# Nanobody substitutions against a Methylocystaceae aldolase

The target is an aldolase from Methylocystaceae, possibly a single domain of it.

Target sequence: MFETRERAEEAKYVHQRDVAFHVRALRDRMFGRWAARLMGMRNEAVEHYARYLAVSDIDGDDGQLIMVVRENLADFGVVGHRASEGRLRRKLERFHDIARTHLGATP

Starting nanobody, numbered sequentially like the target: QVQLAESGGGLVQPGGSLRLSCSASGGFESIKYVGWYRQAPGKQRELVASILTGRGTYTNYADSVKGRFTISRDNVEKRVYLEMNNLKPEDTAVYYCNAVYLTTEYWGQGTQVTVSS

All structures and binding effects described here are computed, and none is measured.

## Trial 1: Y33W and L102Q

Y33, in the binder's CDR1, lies against target M41, A45 and F76, while L102 in CDR3 only grazes target F76 and G77. Together, Y33W and L102Q are predicted to stabilize the complex, and this variant becomes the parent sequence for the next trial.

W33 keeps the tyrosine's contacts and adds target H48, while Q102 stays peripheral. The larger ring may cover more surface, but the two substitutions cannot be credited separately.

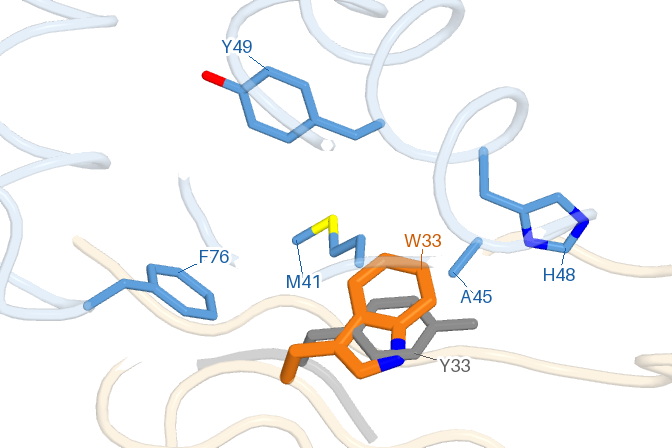
Y33W near target M41, A45, H48 and F76, with the old side chain in gray, the new one in orange and target residues in blue. Each close-up shows one of several predicted models, with close polar atoms joined by dashes; the discussion ignores those that don't recur across predictions.

## Trial 2: L52F

The binder's L52, in CDR2, rests against target Y49, Y52 and F76. Replacing it with phenylalanine gives a predicted gain, and L52F is carried forward.

F52 retains those partners and also reaches target N72. A flat, nonpolar ring probably fills this aromatic patch better than leucine does.

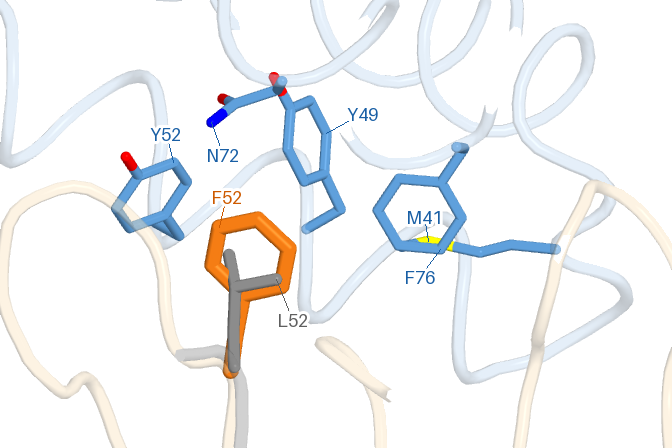
L52F among target Y49, Y52, N72 and F76.

## Trial 3: W33D

Binder W33 covers target M41, A45, H48 and F76. W33D is predicted to destabilize the complex severely and is discarded.

The variant has no reliable binding pose. Aspartate likely both strips away the ring's packing and sets a charge against a mostly nonpolar surface.

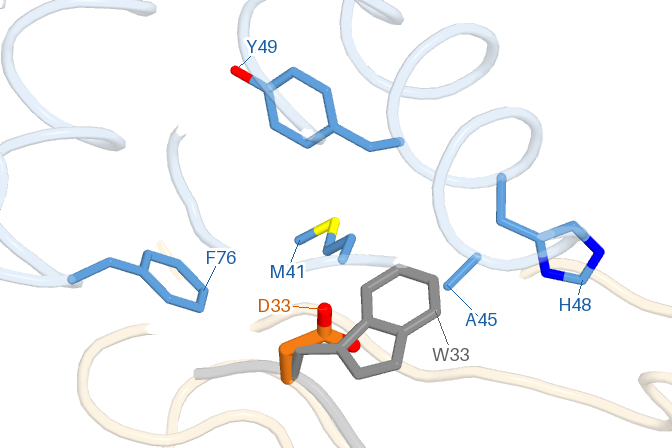
W33D overlaid on the parent's pose, near target M41, A45, H48 and F76.

## Trial 4: E105S

E105, in the binder's CDR3, leans on target R42. With serine here, the design scores far below the parent sequence, so E105 stays.

No convincing complex emerges. Removing an acid beside an arginine could contribute, but this contact alone hardly explains so large an effect.

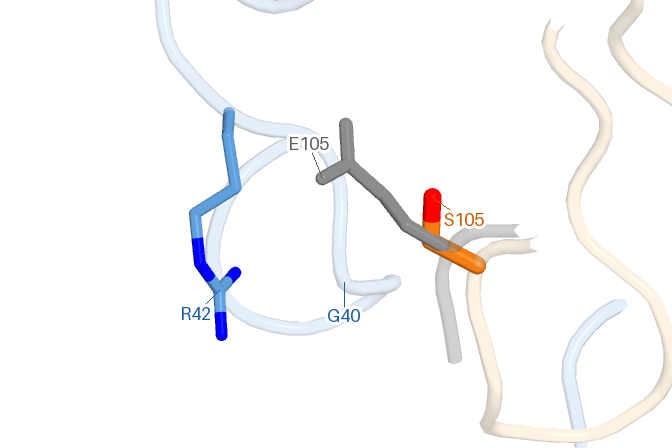
E105S placed on the parent's pose, beside target G40 and R42.

## Trial 5: R55W, Y58E and E105Y

In the binder's CDR2, R55 forms a salt bridge with target E71 and Y58 touches target Y52, while E105 in CDR3 meets target R42. Combining R55W, Y58E and E105Y brings a large predicted loss, and none is kept.

The binder's placement becomes uncertain. The set removes a charge pair, an aromatic contact and the glutamate tested in trial 4, any of which could be responsible.

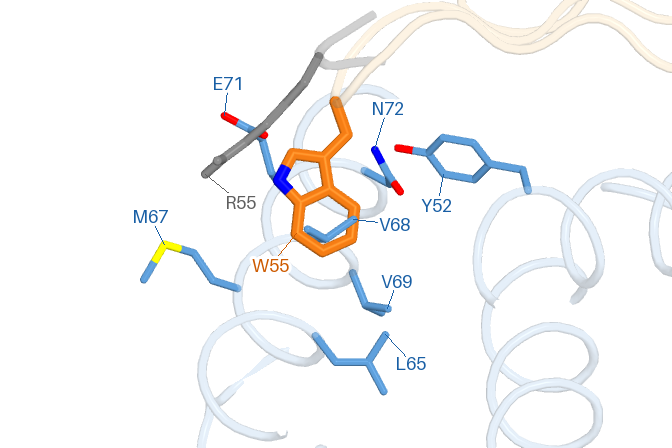
R55W superimposed on the parent's pose, near target Y52, V68, E71 and N72.

## Trial 6: K32R and V100L

The binder's K32, in CDR1, lies along target D75 and F76, and V100 in CDR3 sits against target G40, M41 and F76. K32R with V100L is expected to hurt binding, leaving the parent sequence unchanged.

Both new residues keep the same partners. Elsewhere, binder framework residue L47 loses a backbone hydrogen bond to target E44, and binder E105 leaves target R42. The bulkier side chains may shift the binder, though this trial cannot show which matters.

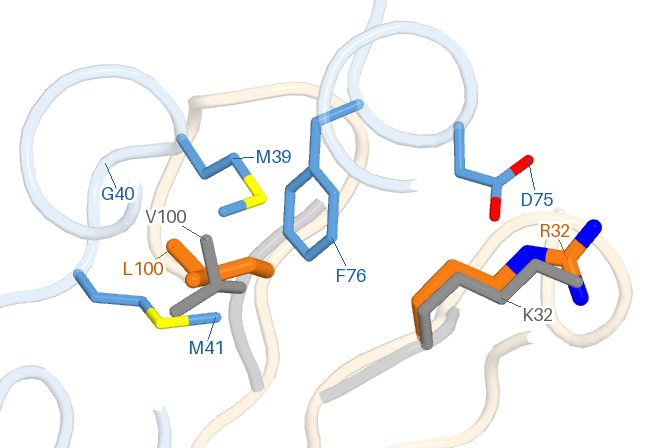
V100L and K32R beside target G40, M41, D75 and F76.

## Trial 7: F52Y

Binder F52 nestles among target Y49, Y52, N72 and F76. Adding a hydroxyl through F52Y is predicted to diminish binding sharply, and phenylalanine is retained.

The variant does not settle into a dependable pose. The site may be too snug for the hydroxyl, or may bury it without a hydrogen-bonding partner.

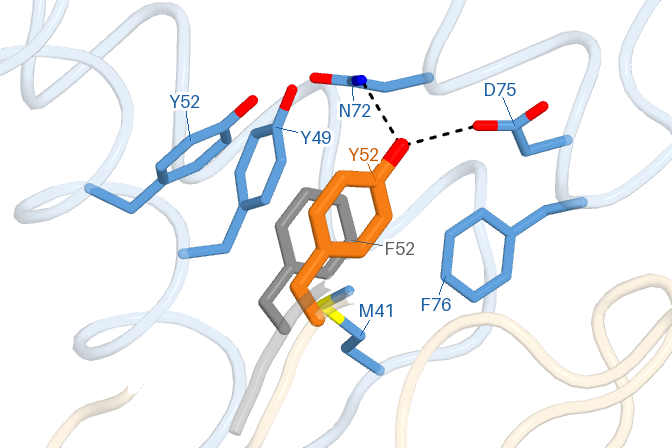
F52Y surrounded by target Y49, Y52, N72 and F76.

## Trial 8: G54I

G54, in the binder's CDR2, makes only glancing contact with target N72. G54I scores far below the parent sequence and is dropped.

No trustworthy pose remains. Isoleucine may crowd the target, or the loop may need a backbone conformation that glycine adopts more easily.

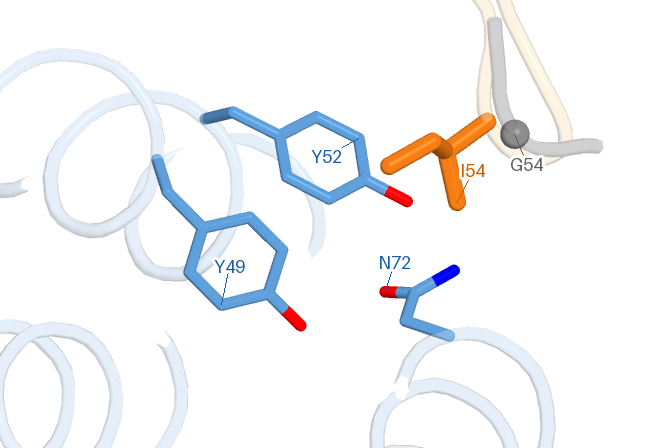
G54I near target Y49, Y52 and N72.

## Trial 9: V100L

V100L is now tested alone, at the binder position touching target G40, M41 and F76. Predicted binding is essentially unchanged, and the parent sequence keeps valine.

L100 meets the same residues, binder Q102 moves onto target F76, and binder E105 again loses target R42. The site seems to accept either aliphatic residue. The loss in trial 6 therefore probably comes from K32R, alone or in combination with V100L.

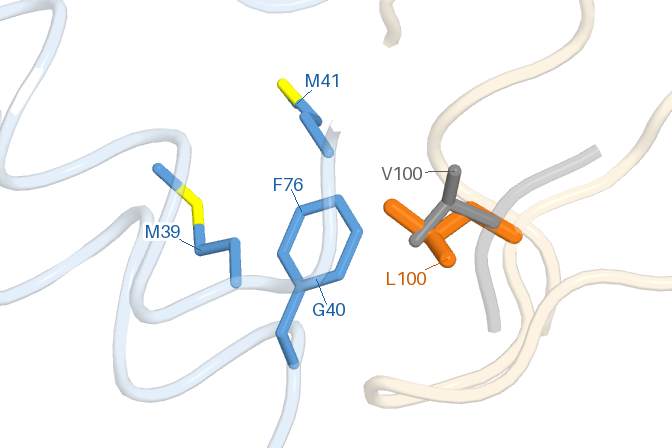
V100L against target M39, G40, M41 and F76.

## Trial 10: F52A

F52A trims the binder ring that contacts target Y49, Y52, N72 and F76 to a methyl group. The result is a large predicted loss, and the substitution is set aside.

The complex can no longer be modelled with confidence. Alanine presumably leaves a gap in the aromatic patch that leucine or phenylalanine can occupy.

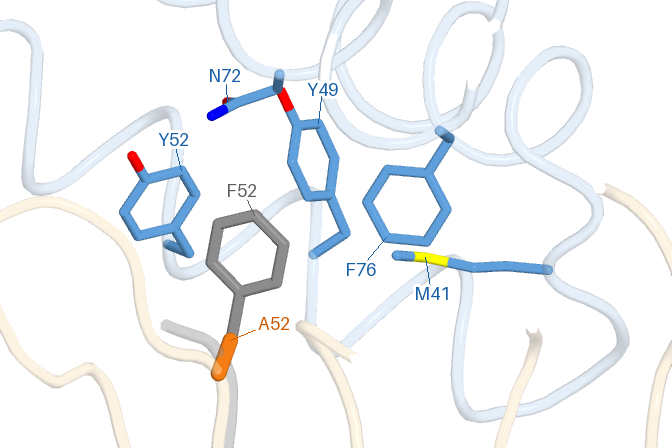
F52A overlaid on the parent's pose, among target Y49, Y52, N72 and F76.

## Trial 11: F52Y and T103M

Binder F52 contacts target Y49, Y52, N72 and F76, and T103 in CDR3 touches target M39. F52Y paired with T103M is predicted to destabilize the complex greatly, so neither is adopted.

Again there is no reliable pose. F52Y does this by itself in trial 7, so the trial shows only that T103M does not rescue it.

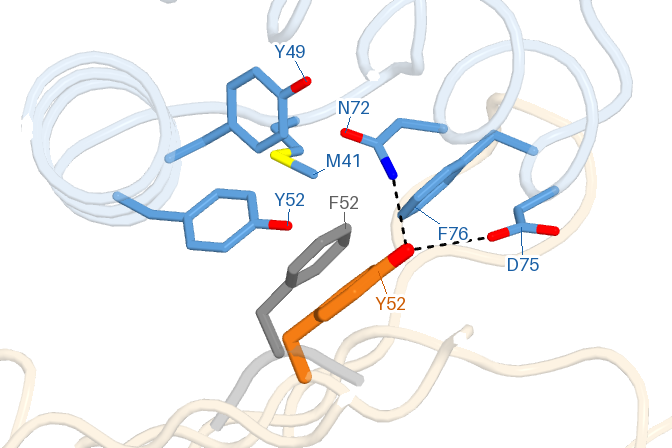
F52Y near target M41, Y49, Y52 and F76.

## Trial 12: W33Y, Y58F and Q102R

On the binder, W33 covers target M41, A45, H48 and F76, Y58 touches target Y52, and Q102 skims target D75, F76 and G77. W33Y, Y58F and Q102R together are predicted to boost binding, and all enter the parent sequence.

The restored Y33 contacts only target A45 and H48, and R102 remains marginal. F58 spreads across target H48, R51, Y52 and V55, with a backbone hydrogen bond to H48. Binder F52 gains target H48 and binder R55 gains target V68, while binder L47 loses its contact with H48 and its hydrogen bond to E44, and E105 leaves R42.

Closer seating of CDR2 on the target helix may outweigh those losses, although no substitution is isolated. The contact between binder E105 and target R42 appears dispensable, which leaves trial 4 unexplained.

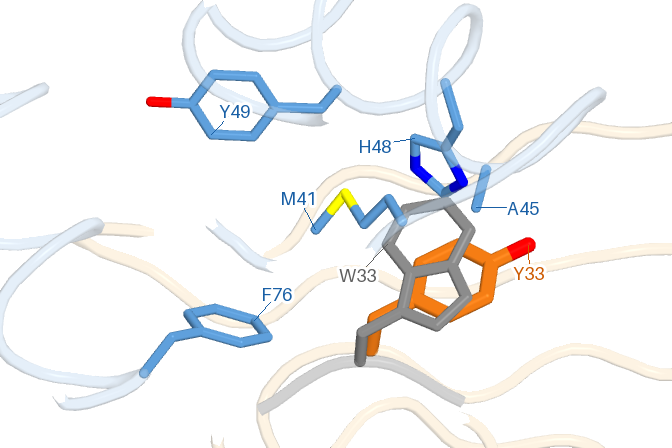
W33Y near target M41, A45, H48 and F76.

## Trial 13: G56I

G56, in the binder's CDR2, just brushes target Y52. Isoleucine here is expected to help binding and joins the parent sequence.

I56 lies against the target Y52 ring, probably adding nonpolar contact where glycine offers almost none. Unlike binder position 54, this site seems able to hold a branched side chain.

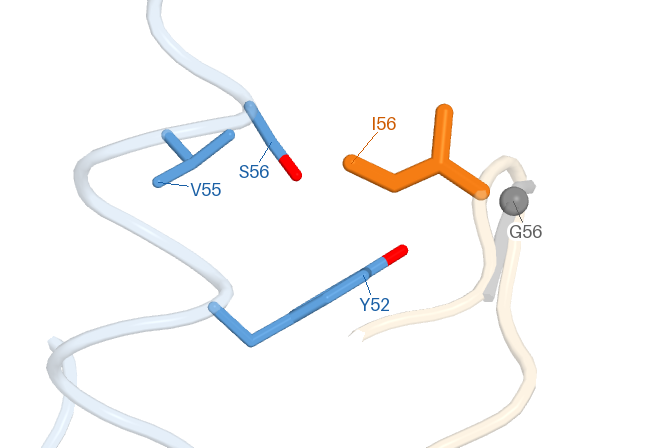
G56I beside target Y52, V55 and S56.

## Trial 14: F52L

Binder F52 now touches target M41, H48, Y49, Y52, N72 and F76. Reverting it with F52L is predicted to diminish binding, so phenylalanine stays.

L52 holds target H48, Y49 and Y52 but loses M41, N72 and F76. As trial 2 suggests, leucine seems to fit this site without filling it.

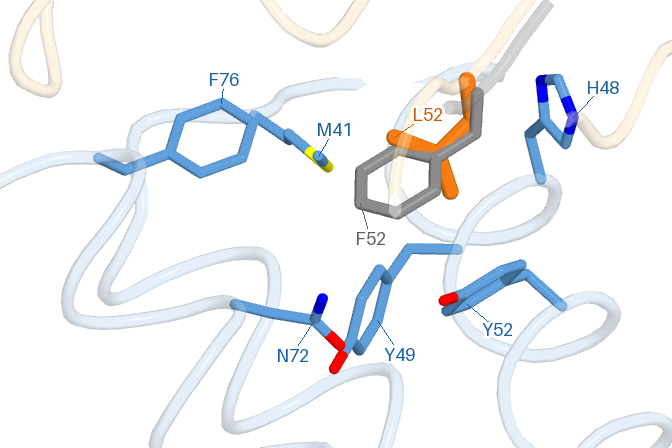
F52L among target M41, H48, Y49, Y52, N72 and F76.

## Trial 15: S30K

S30, in the binder's CDR1, is in faint contact with target D75. S30K scores about level with the parent sequence and is not carried forward.

K30 forms a salt bridge with target D75. At the rim of the interface, the attraction may be offset by the cost of displacing water and restraining a flexible side chain.

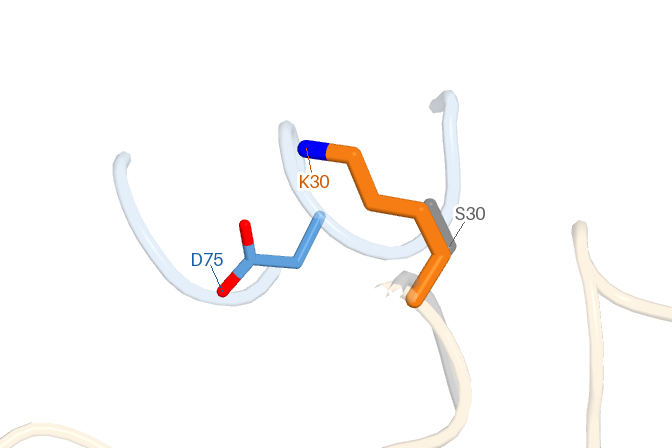
S30K next to target D75.

## Trial 16: F58M

Binder F58 lies across target H48, R51, Y52 and V55, and its backbone hydrogen-bonds to H48. F58M makes no appreciable difference to predicted binding, and the parent sequence keeps phenylalanine.

M58 preserves the hydrogen bond and the packing, except against target V55. A sizeable nonpolar side chain seems sufficient here, with or without a ring.

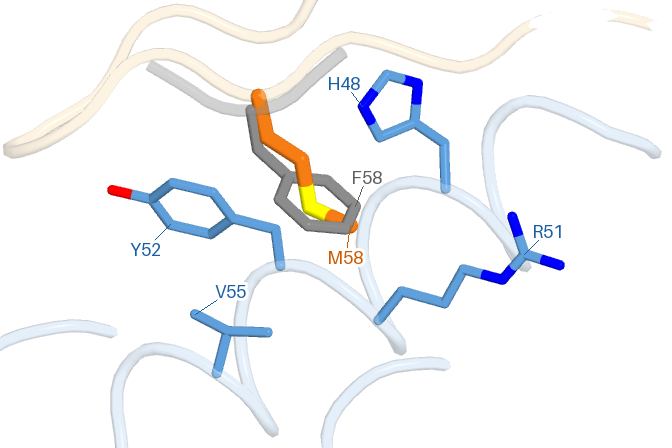
F58M against target H48, R51, Y52 and V55.

## The resulting design

The best design overall comes from trial 13. It carries L52F, G56I, Y58F and L102R relative to the start, scores far above it, and has a confidently predicted interface.

Final sequence: QVQLAESGGGLVQPGGSLRLSCSASGGFESIKYVGWYRQAPGKQRELVASIFTGRITFTNYADSVKGRFTISRDNVEKRVYLEMNNLKPEDTAVYYCNAVYRTTEYWGQGTQVTVSS

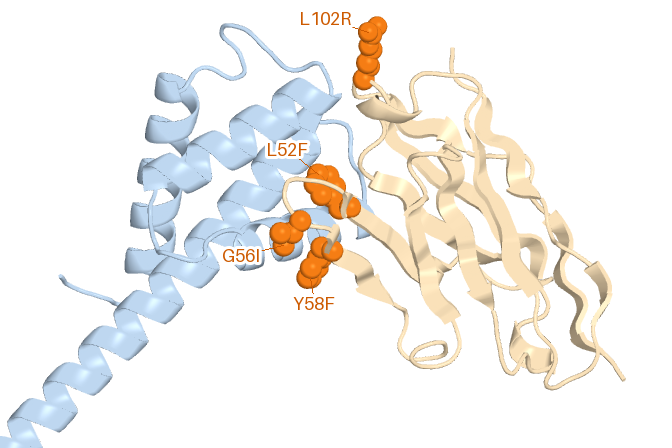
The whole final complex, with the target in pale blue, the binder in pale orange and side chains that differ from the start as orange spheres.

## What the target wants from a binder

The predictions favor nonpolar CDR2 side chains against the target's helical face around H48, Y49, Y52 and F76. Binder position 52 does best with phenylalanine: leucine is weaker, while alanine and tyrosine bring large predicted losses. Isoleucine at 56 and phenylalanine or methionine at 58 extend the packing over target Y52. Binder position 33 suits tyrosine or tryptophan but not aspartate, and position 100 accepts valine or leucine against target G40, M41 and F76.

Polar contacts flank this core in the final model. Binder R55 pairs with target E71 and hydrogen-bonds to Q64, while binder S50 and N60 hydrogen-bond to target H48 and R51, respectively. None of these is tested alone.

Elsewhere on the binder, the predictions favor keeping G54 over isoleucine, E105 over serine for unclear reasons, and probably K32 over arginine. An added salt bridge to target D75 brings no predicted gain.